Biochemist: An exposed tyrosine stands among the arginines and glutamates of one helix in our target, the bifunctional protein PyrR from the Bacteroidota/Chlorobiota group. Its sequence is: MAACLRHSVRQVVPSNQDEQTLHVSLFFALRSITSSEHMGRTRIMSPERVRRTLRRLAYEIIEHNRGAESLELFGIRRSGVPPARVVADEIGEVEEQALEPYDLDVTPFRDDRPDLAPPEETPHDVDVTDRDVILVDDVVFTGRTARAALDAVLQYGRPRSIQLVVLVDRGHREYPIQPDFTGRRLQTKHDEEVVVEADGEFAVYVED

The starting design is a helical minibinder of 69 residues: SKAEEVLRILEEMKEEMEEVLKQRDEELKKILIRRPYYIFFNAADDLDDEEFRELYEIFKDMIRAFRRA

Modelled complex:
């Protein structure tokens, strides 16, 4: 395997993981180790590094917002949901205040889906009016998903601010969208893919 | 070394925490809980995993002691 140390992240929707896979997970983990040695796949962030990074992001958010009392967290579906849970749990531990993240479906708001309309009912009973919204995603690439999320979150009210948090910024922006908090910046080629694997342990890979 | 610099930062944090406890200012104590986390994780970002784990245990013990006091 040419040591592909190049950096890319592909969004991977985490399974909900979980204990029912624990000893099956041991056998699955052996297959995952073998898979991570595929031609053209390089691990950029270990599970330990990912969690350290998500904790750092949580603390940056708390510091910037002077606590968590005003925060509402949304994980951008699907791959933003697991990192949002980690960030929310860590904020809740530090602030001694439980913080529940919501998932956010941005599909009806994407610029390549003009055929869809916003849903008539929101799936969550939350009001973001005059709150500081934290949008969490695993990777920012073109910025199109984040732009859709800005629209989608307005279904829930008129926030005081919206802040974007990503684990990985791989560049190649097509929209003027910049995260407020970034875990790691990677320079990737257009034809590389970045994979955030959350089934089992969080890890970040670059694939050719 | 980066680990030595992080240790020095932890010692400075400890001194500041002790000074805050002498003042018995519960509002200041709440404010200062957040800042050590921010400082430590940013300072320790470049440590390898083993160095991080060791220094993080020291950091966690300091935070626990500060909260309980």
């Amino acid at each position: 395997m040419a040591a592909c140390l190049r950096h890319s992240v592909r969004q991977v929707v985490p399974s909900n993981q979980d204990e029912q896979t624990l000893h099956v997970s041991l056998f699955f983990a052996l297959r995952s180790i073998t898979s991570s040695e595929h031609m053209g796949r390089t691990r950029i962030m270990s599970p330990e590094r990912v969690r350290r990074t998500l904790r750092r992001l949580a603390y940056e958010i708390i510091e910037h917002n002077r606590g968590a009392e005003s925060l509402e967290l949304f994980g951008i579906r699907r791959s933003g949901v697991p990192p949002a849970r980690v960030v929310a749990d860590e904020i809740g531990e530090v602030e001694e205040q439980a913080l529940e993240p919501y998932d956010l479906d941005v599909t009806p708001f994407r610029d390549d889906r003009p055929d869809l309309a916003p849903p008539e009912e929101t799936p969550h009973d939350v009001d973001v009016t005059d709150r500081d919204v934290i949008l969490v995603d695993d990777v920012v690439f073109t910025g199109r998903t984040a732009r859709a999320a800005l629209d989608a979150v307005l279904q829930y009210g008129r926030p005081r601010s919206i802040q974007l948090v990503v684990l990985v910024d791989r560049g190649h922006r097509e929209y003027p969208i910049q995260p407020d908090f970034t875990g790691r910046r990677l320079q990737t080629k257009h034809d590389e893919e970045v994979v955030v694997e959350a089934d089992g342990e969080f890890a970040v890979y670059v694939e050719d | 070394s980066k680990a030595e610099e992080v240790l020095r930062i932890l010692e400075e944090m400890k001194e500041e925490m002790e000074e805050v406890l002498k003042q018995r200012d519960e509002e200041l104590k709440k404010i200062l809980i957040r800042r050590p986390y921010y400082i430590f994780f940013n300072a320790a970002d470049d440590l390898d995993d083993e160095e991080f784990r060791e220094l993080y245990e020291i950091f966690k013990d300091m935070i626990r002691a500060f909260r309980r006091a």

Structural biologist: That tyrosine is the target's Y59, with the basic R49, R52, R55 and R56 toward one end of its helix and the acidic E60 and E63 toward the other. The binder faces them with its second and third helices. All the structures and outcomes here are model predictions, untested by experiment. Each trial edits the reference, meaning the best design so far, and is compared with it.

Biochemist: If we make R34E in the binder, do we lose predicted affinity?

Structural biologist: Yes, it falls sharply. From the second helix, R34 lies against the target's I62, R66, G67 and E95, hydrogen bonds to the R66 backbone and forms a salt bridge with E95. With glutamate, no reliable complex emerges, probably because it cannot donate that bond and would repel E95. We keep R34.

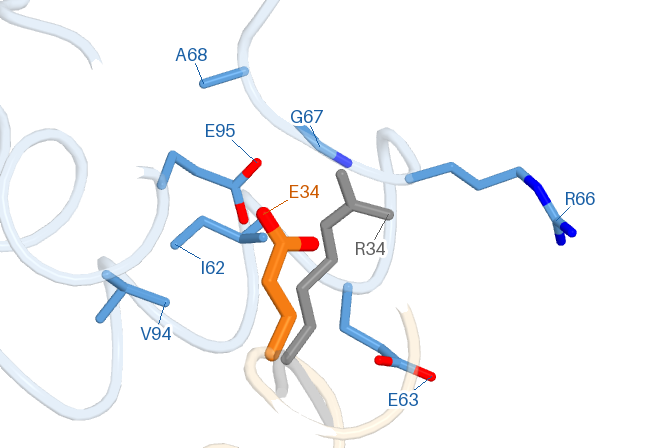
R34E near the target's I62, R66 and E95, with the old side chain gray, the new one orange and target residues blue. The close-ups each come from a single predicted structure, whose polar contacts are dashed; the text goes by what most predictions agree on, which may be fewer bonds.

Biochemist: Does I33A strengthen or weaken the modelled complex?

Structural biologist: Neither. The binder's I33 only grazes the target's V94, and alanine makes no lasting contact. The pose shifts, loosening contacts with the target's G67 and V94 while the binder's Y38 reaches the target's Y59. Position 33 seems peripheral, and the reference stands.

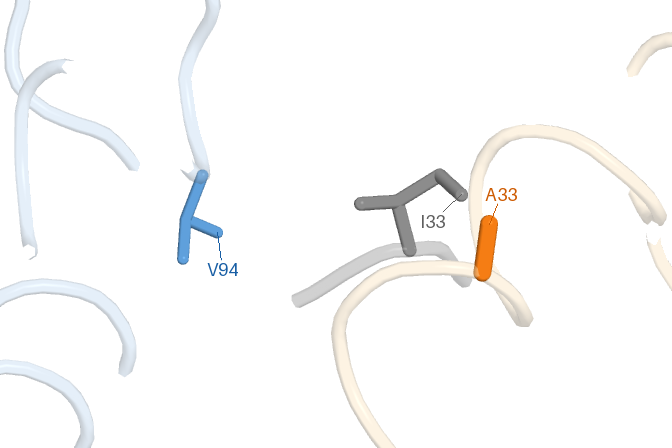
I33A beside the target's V94.

Biochemist: Evaluate I33L, R53L and Y56F together: better binder, worse or equivalent?

Structural biologist: Worse, by prediction, with no dependable pose. In the third helix, R53 had a salt bridge with the target's E48, while Y56 only brushed the target's R55 and Y59, and I33 its V94. Removing a charge and a hydroxyl may suit this polar surface poorly, but the edits cannot be judged separately. None is kept.

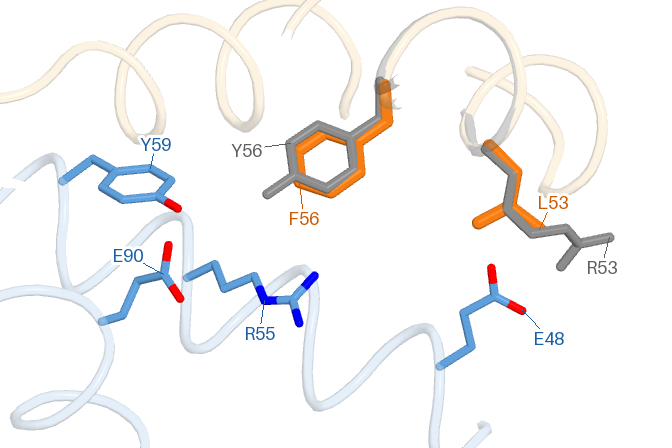
Y56F and R53L near the target's E48, R55 and Y59.

Biochemist: Does N42Q do anything to predicted binding?

Structural biologist: Yes, it strengthens it. N42, in the second helix, rests against the target's R56, whereas glutamine hydrogen bonds to the target's E60. The extra methylene plausibly brings the amide within reach of that carboxylate. This becomes the reference.

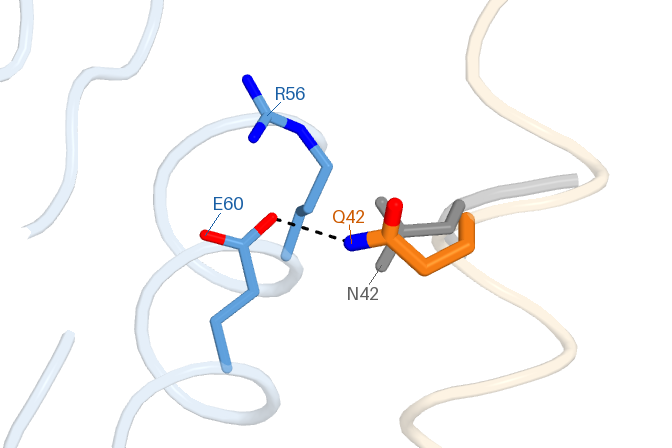
N42Q with the target's R56 and E60.

Biochemist: Can you tell me how binding is expected to shift, if at all, with D49L?

Structural biologist: It shifts far downward. D49, early in the third helix, forms a salt bridge with the target's R52, although it also sits against the like-charged E48. The leucine variant has no trustworthy pose to examine. A large hydrophobic side chain may fit badly among those charges, or disturb the start of the helix. D49 stays.

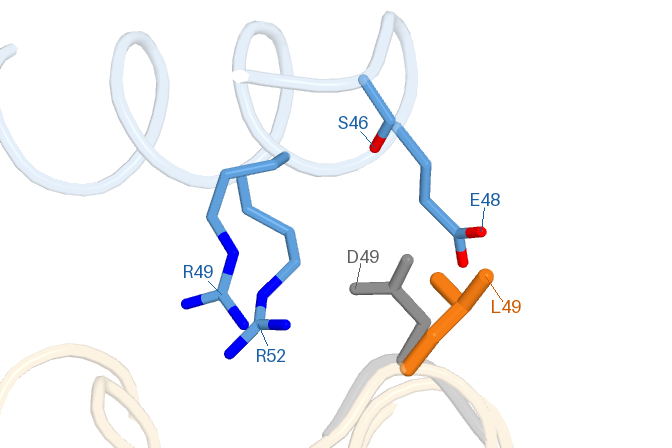
D49L near the target's S46, E48, R49 and R52.

Biochemist: Is the Q42Y variant predicted to bind more strongly?

Structural biologist: No, it appears to bind much more weakly. The glutamine's hydrogen bond to the target's E60 gives way to an uncertain pose. Tyrosine can donate a hydrogen bond too, but its rigid ring is probably too bulky beside the target's R56 and E60. The edit is dropped.

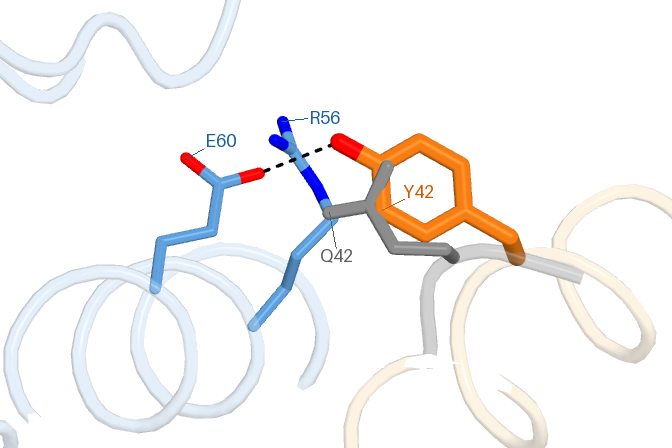
Q42Y alongside the target's R56 and E60.

Biochemist: And with Q42D, do we lose affinity?

Structural biologist: Yes, the predicted loss is large, again without a settled pose. Aspartate would put a negative charge where glutamine bonds to the target's E60. Asparagine, about the same size, was accommodated here, so charge is the likelier problem. We keep Q42.

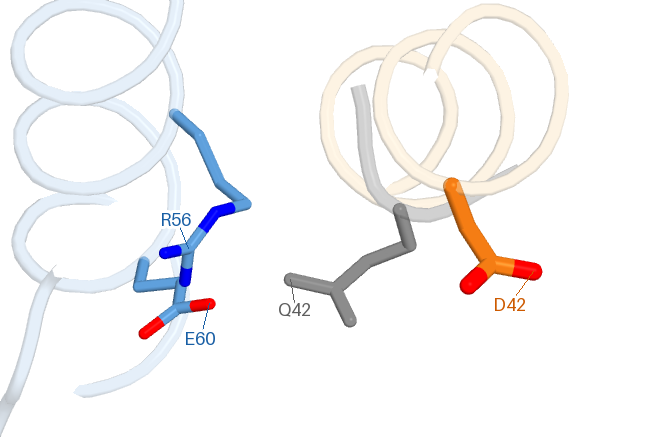
Q42D near the target's R56 and E60.

Biochemist: Does D45Q strengthen or weaken the complex?

Structural biologist: It is predicted to weaken it. D45, at the end of the second helix, hydrogen bonds through its backbone to the target's R49 and R52, and forms a salt bridge with the target's R56. Glutamine keeps the backbone bonds but simply leans on R56, and the pose shifts. It apparently offers too little in exchange for the charge pair, so the reference is unchanged.

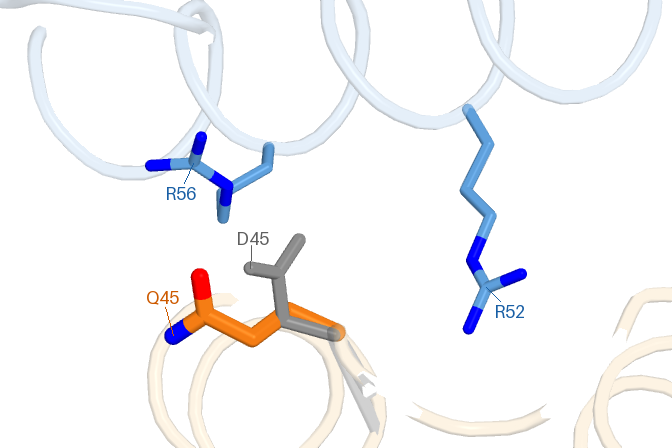
D45Q with the target's R52 and R56.

Biochemist: How do you rate F41G: better, worse or equivalent?

Structural biologist: A far better binder in the prediction. F41, in the second helix, lies across the target's R55, R56 and Y59, while glycine scarcely meets R56 and Y59. Yet the binder's D45 now packs against the target's R56, and the binder's Y56 both packs against and hydrogen bonds to the target's R55. Glycine usually costs helix stability, so my inference is that the ring was keeping its neighbours from settling onto the target. G41 joins the reference.

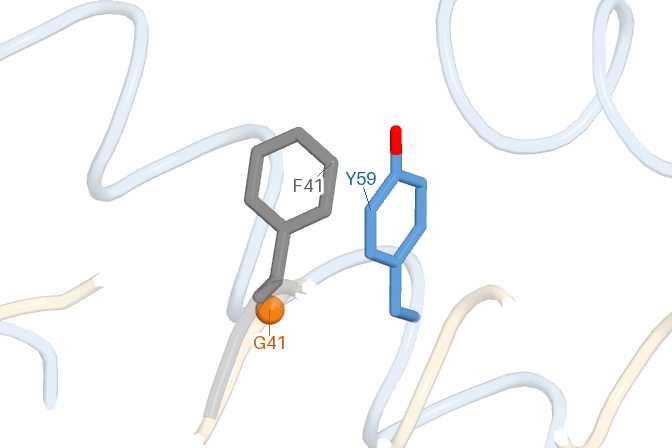
F41G opposite the target's Y59.

Biochemist: Do E19D, D45M and F52Y together do anything to binding?

Structural biologist: Yes, they strengthen it in the model. Methionine gives up the salt bridge to the target's R56 but keeps the backbone bonds, and lies along the target's R52, T53 and R56. Arginine stems are hydrocarbon, so they can suit a flexible nonpolar partner. The binder's Y52, in the third helix, packs on the target's R52 as phenylalanine did and adds a hydrogen bond to R55. The binder's K60 also gains a salt bridge with the target's E93. Position 19, in the first helix, has no steady contact before or after. No single edit can take the credit, and all three carry forward.

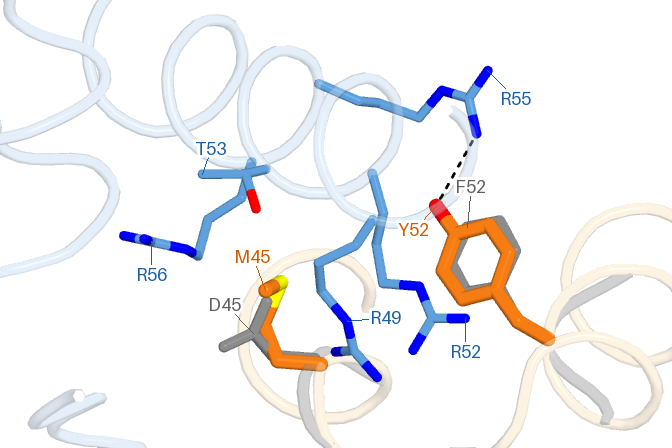
D45M and F52Y among the target's R49, R52, T53, R55 and R56.

Biochemist: How does predicted binding shift, if at all, with A44S?

Structural biologist: It doesn't shift appreciably. In this reference, A44 on the second helix makes only glancing contact with the target's R52. Serine hydrogen bonds to it through the backbone, while the binder's K60 loses its bridge to the target's E93. Either small residue seems acceptable, and A44 stays.

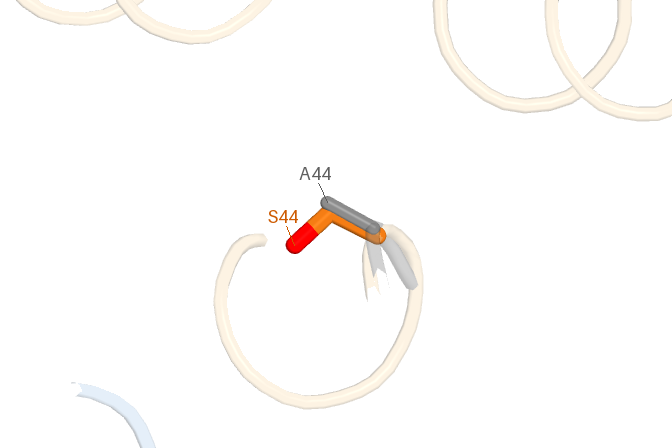
A44S, with no target residue close enough to be drawn.

Biochemist: Is Y38F predicted to bind more strongly?

Structural biologist: No, it appears comparable. Both rings pack from the second helix against the target's E60 and E63, which suggests the hydroxyl adds little. The reference retains Y38.

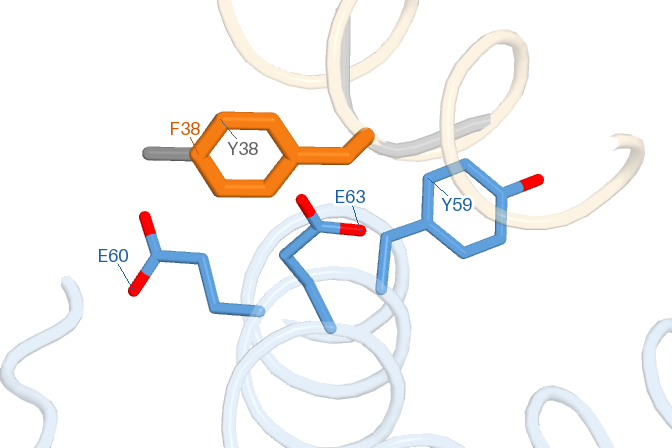
Y38F beside the target's Y59, E60 and E63.

Biochemist: If we make A44W, does affinity suffer?

Structural biologist: Yes, computed affinity drops steeply. Tryptophan makes a backbone hydrogen bond to the target's R52, which alanine hardly reached, but the pose moves. The binder's Y37 leaves the target's Y59 and V94, and its Y38 leaves E60. Instead, the binder's P36 meets the target's Y59 and E63, and the binder's F59 also meets Y59. Since serine was tolerated, bulk probably forces this poorer arrangement. We keep alanine.

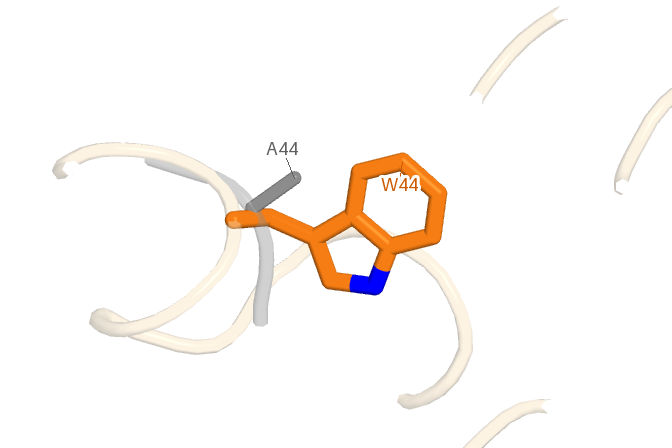
A44W, with no target residue near enough to appear.

Biochemist: Do A44S, Y56D and M62Q together strengthen or weaken the complex?

Structural biologist: They weaken it, according to the model. S44 again makes its backbone bond to the target's R52, and position 62 stays off the interface. D56 replaces the tyrosine's packing on the target's R55 with a salt bridge. The pose shifts, and the binder's K60 loses the target's E93 and ends up near the like-charged R55. A44S alone was neutral, so suspicion falls on the other edits or the combination. None is kept.

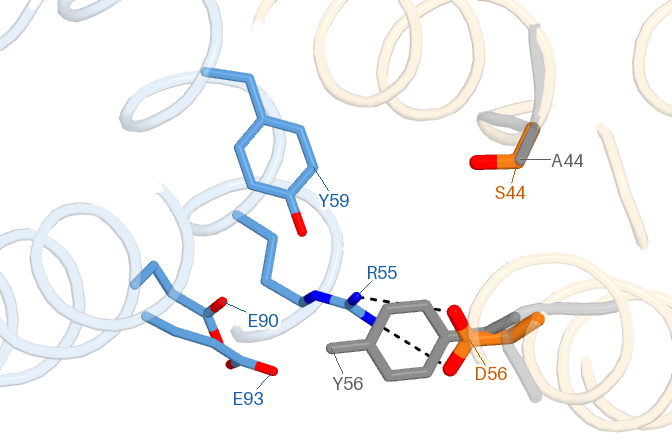
Y56D and A44S, shown with the target's R55, Y59, E90 and E93.

Biochemist: Evaluate D49P: better, worse or equivalent?

Structural biologist: Equivalent, as predicted. Proline only skims the target's E48 and R52. The aspartate's salt bridge to R52 goes, as does the bridge from the binder's R53 to E48, but so does the repulsion between D49 and E48. Proline also often suits the start of a helix. So lost charge alone is unlikely to explain the leucine result, although that came from an earlier reference. D49 remains.

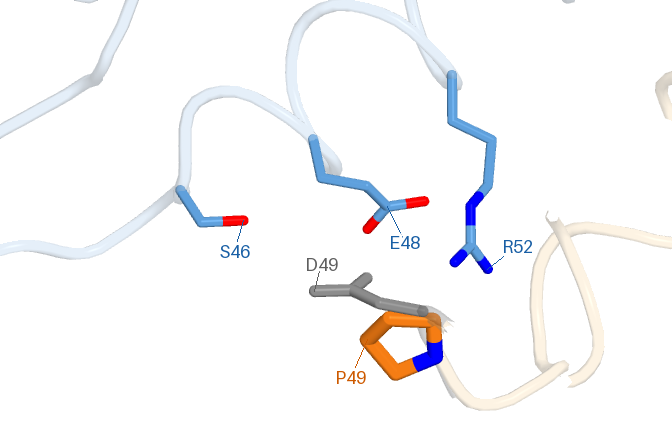
D49P near the target's S46, E48 and R52.

Biochemist: Does combining A43I, D46P and Y52R do anything to binding?

Structural biologist: Yes, predicted binding weakens greatly, and no convincing pose remains. A43 had no steady target contact, and D46, in the loop after the second helix, only brushed the target's R49 and R52. The binder's Y52 engaged the target's R52 and R55, so arginine there would face its own charge. Proline might also distort the loop, but we cannot separate the causes. The reference stands.

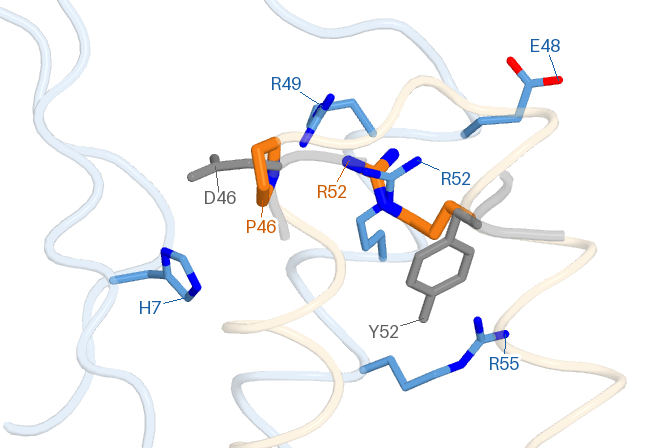
Y52R and D46P near the target's E48, R49, R52 and R55.

Biochemist: How is binding expected to shift with E16R, R34Q and L47V together?

Structural biologist: It shifts far downward, with no credible pose. The binder's E16 was off the interface, and its loop residue L47 made a backbone hydrogen bond to the target's R52. Glutamine at 34 cannot form the salt bridge to the target's E95. That fits the R34E result, though valine could also alter the loop. None carries forward.

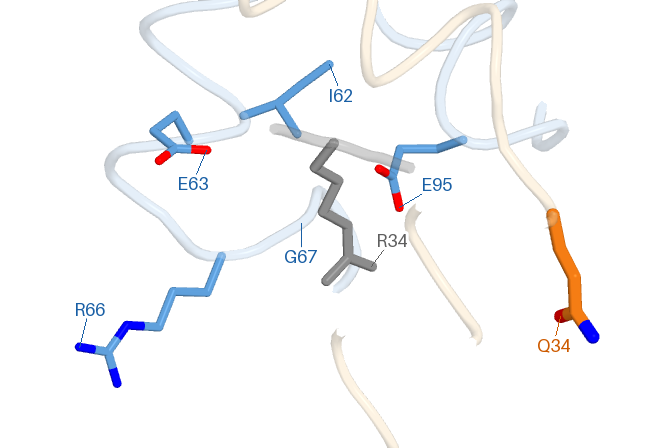
R34Q near the target's I62, E63, R66, G67 and E95.

Biochemist: Which design comes out best overall?

Structural biologist: The one carrying E19D, F41G, N42Q, D45M and F52Y. It has a confidently modelled interface and is predicted to bind far better than the start. Its sequence is: SKAEEVLRILEEMKEEMEDVLKQRDEELKKILIRRPYYIFGQAAMDLDDEEYRELYEIFKDMIRAFRRA

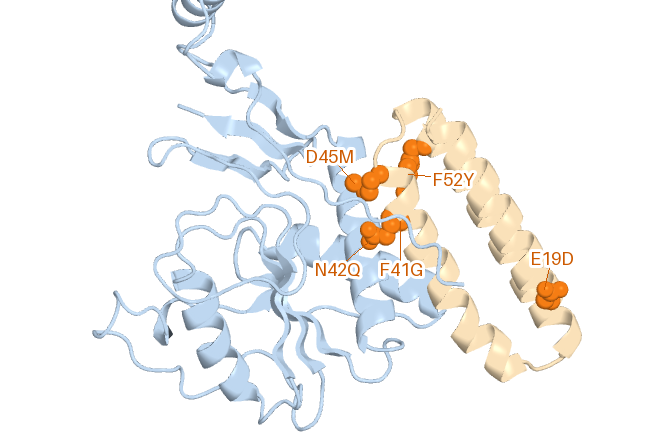
The whole final complex, with the target pale blue, the binder pale orange and side chains that differ from the start as orange spheres.

Biochemist: So what does this target want from a binder?

Structural biologist: At the acidic end of the site, the predictions favor arginine at binder position 34, reaching the target's E95 and R66 backbone, and glutamine at 42, bonding to E60. Either tyrosine or phenylalanine serves at 38. The binder's Y37 covers the target's Y59 and V94, and its R35 and R67 pair with the target's E63 and E96, though those three positions were never varied.

In the middle, they favor leaving room, with glycine over phenylalanine at 41 and alanine or serine at 44. At the basic end, the best design lays its M45, Y52 and Y56 against the target's arginines, with the support for M45 and Y52 coming from a combined trial. The binder's backbone at 45 and 47 holds the target's R52, and position 49 accepts aspartate or proline.

The predictions disfavor negative charge at 34 or 42, large rings at 41, 42 or 44, glutamine in place of aspartate at 45, and leucine at 49.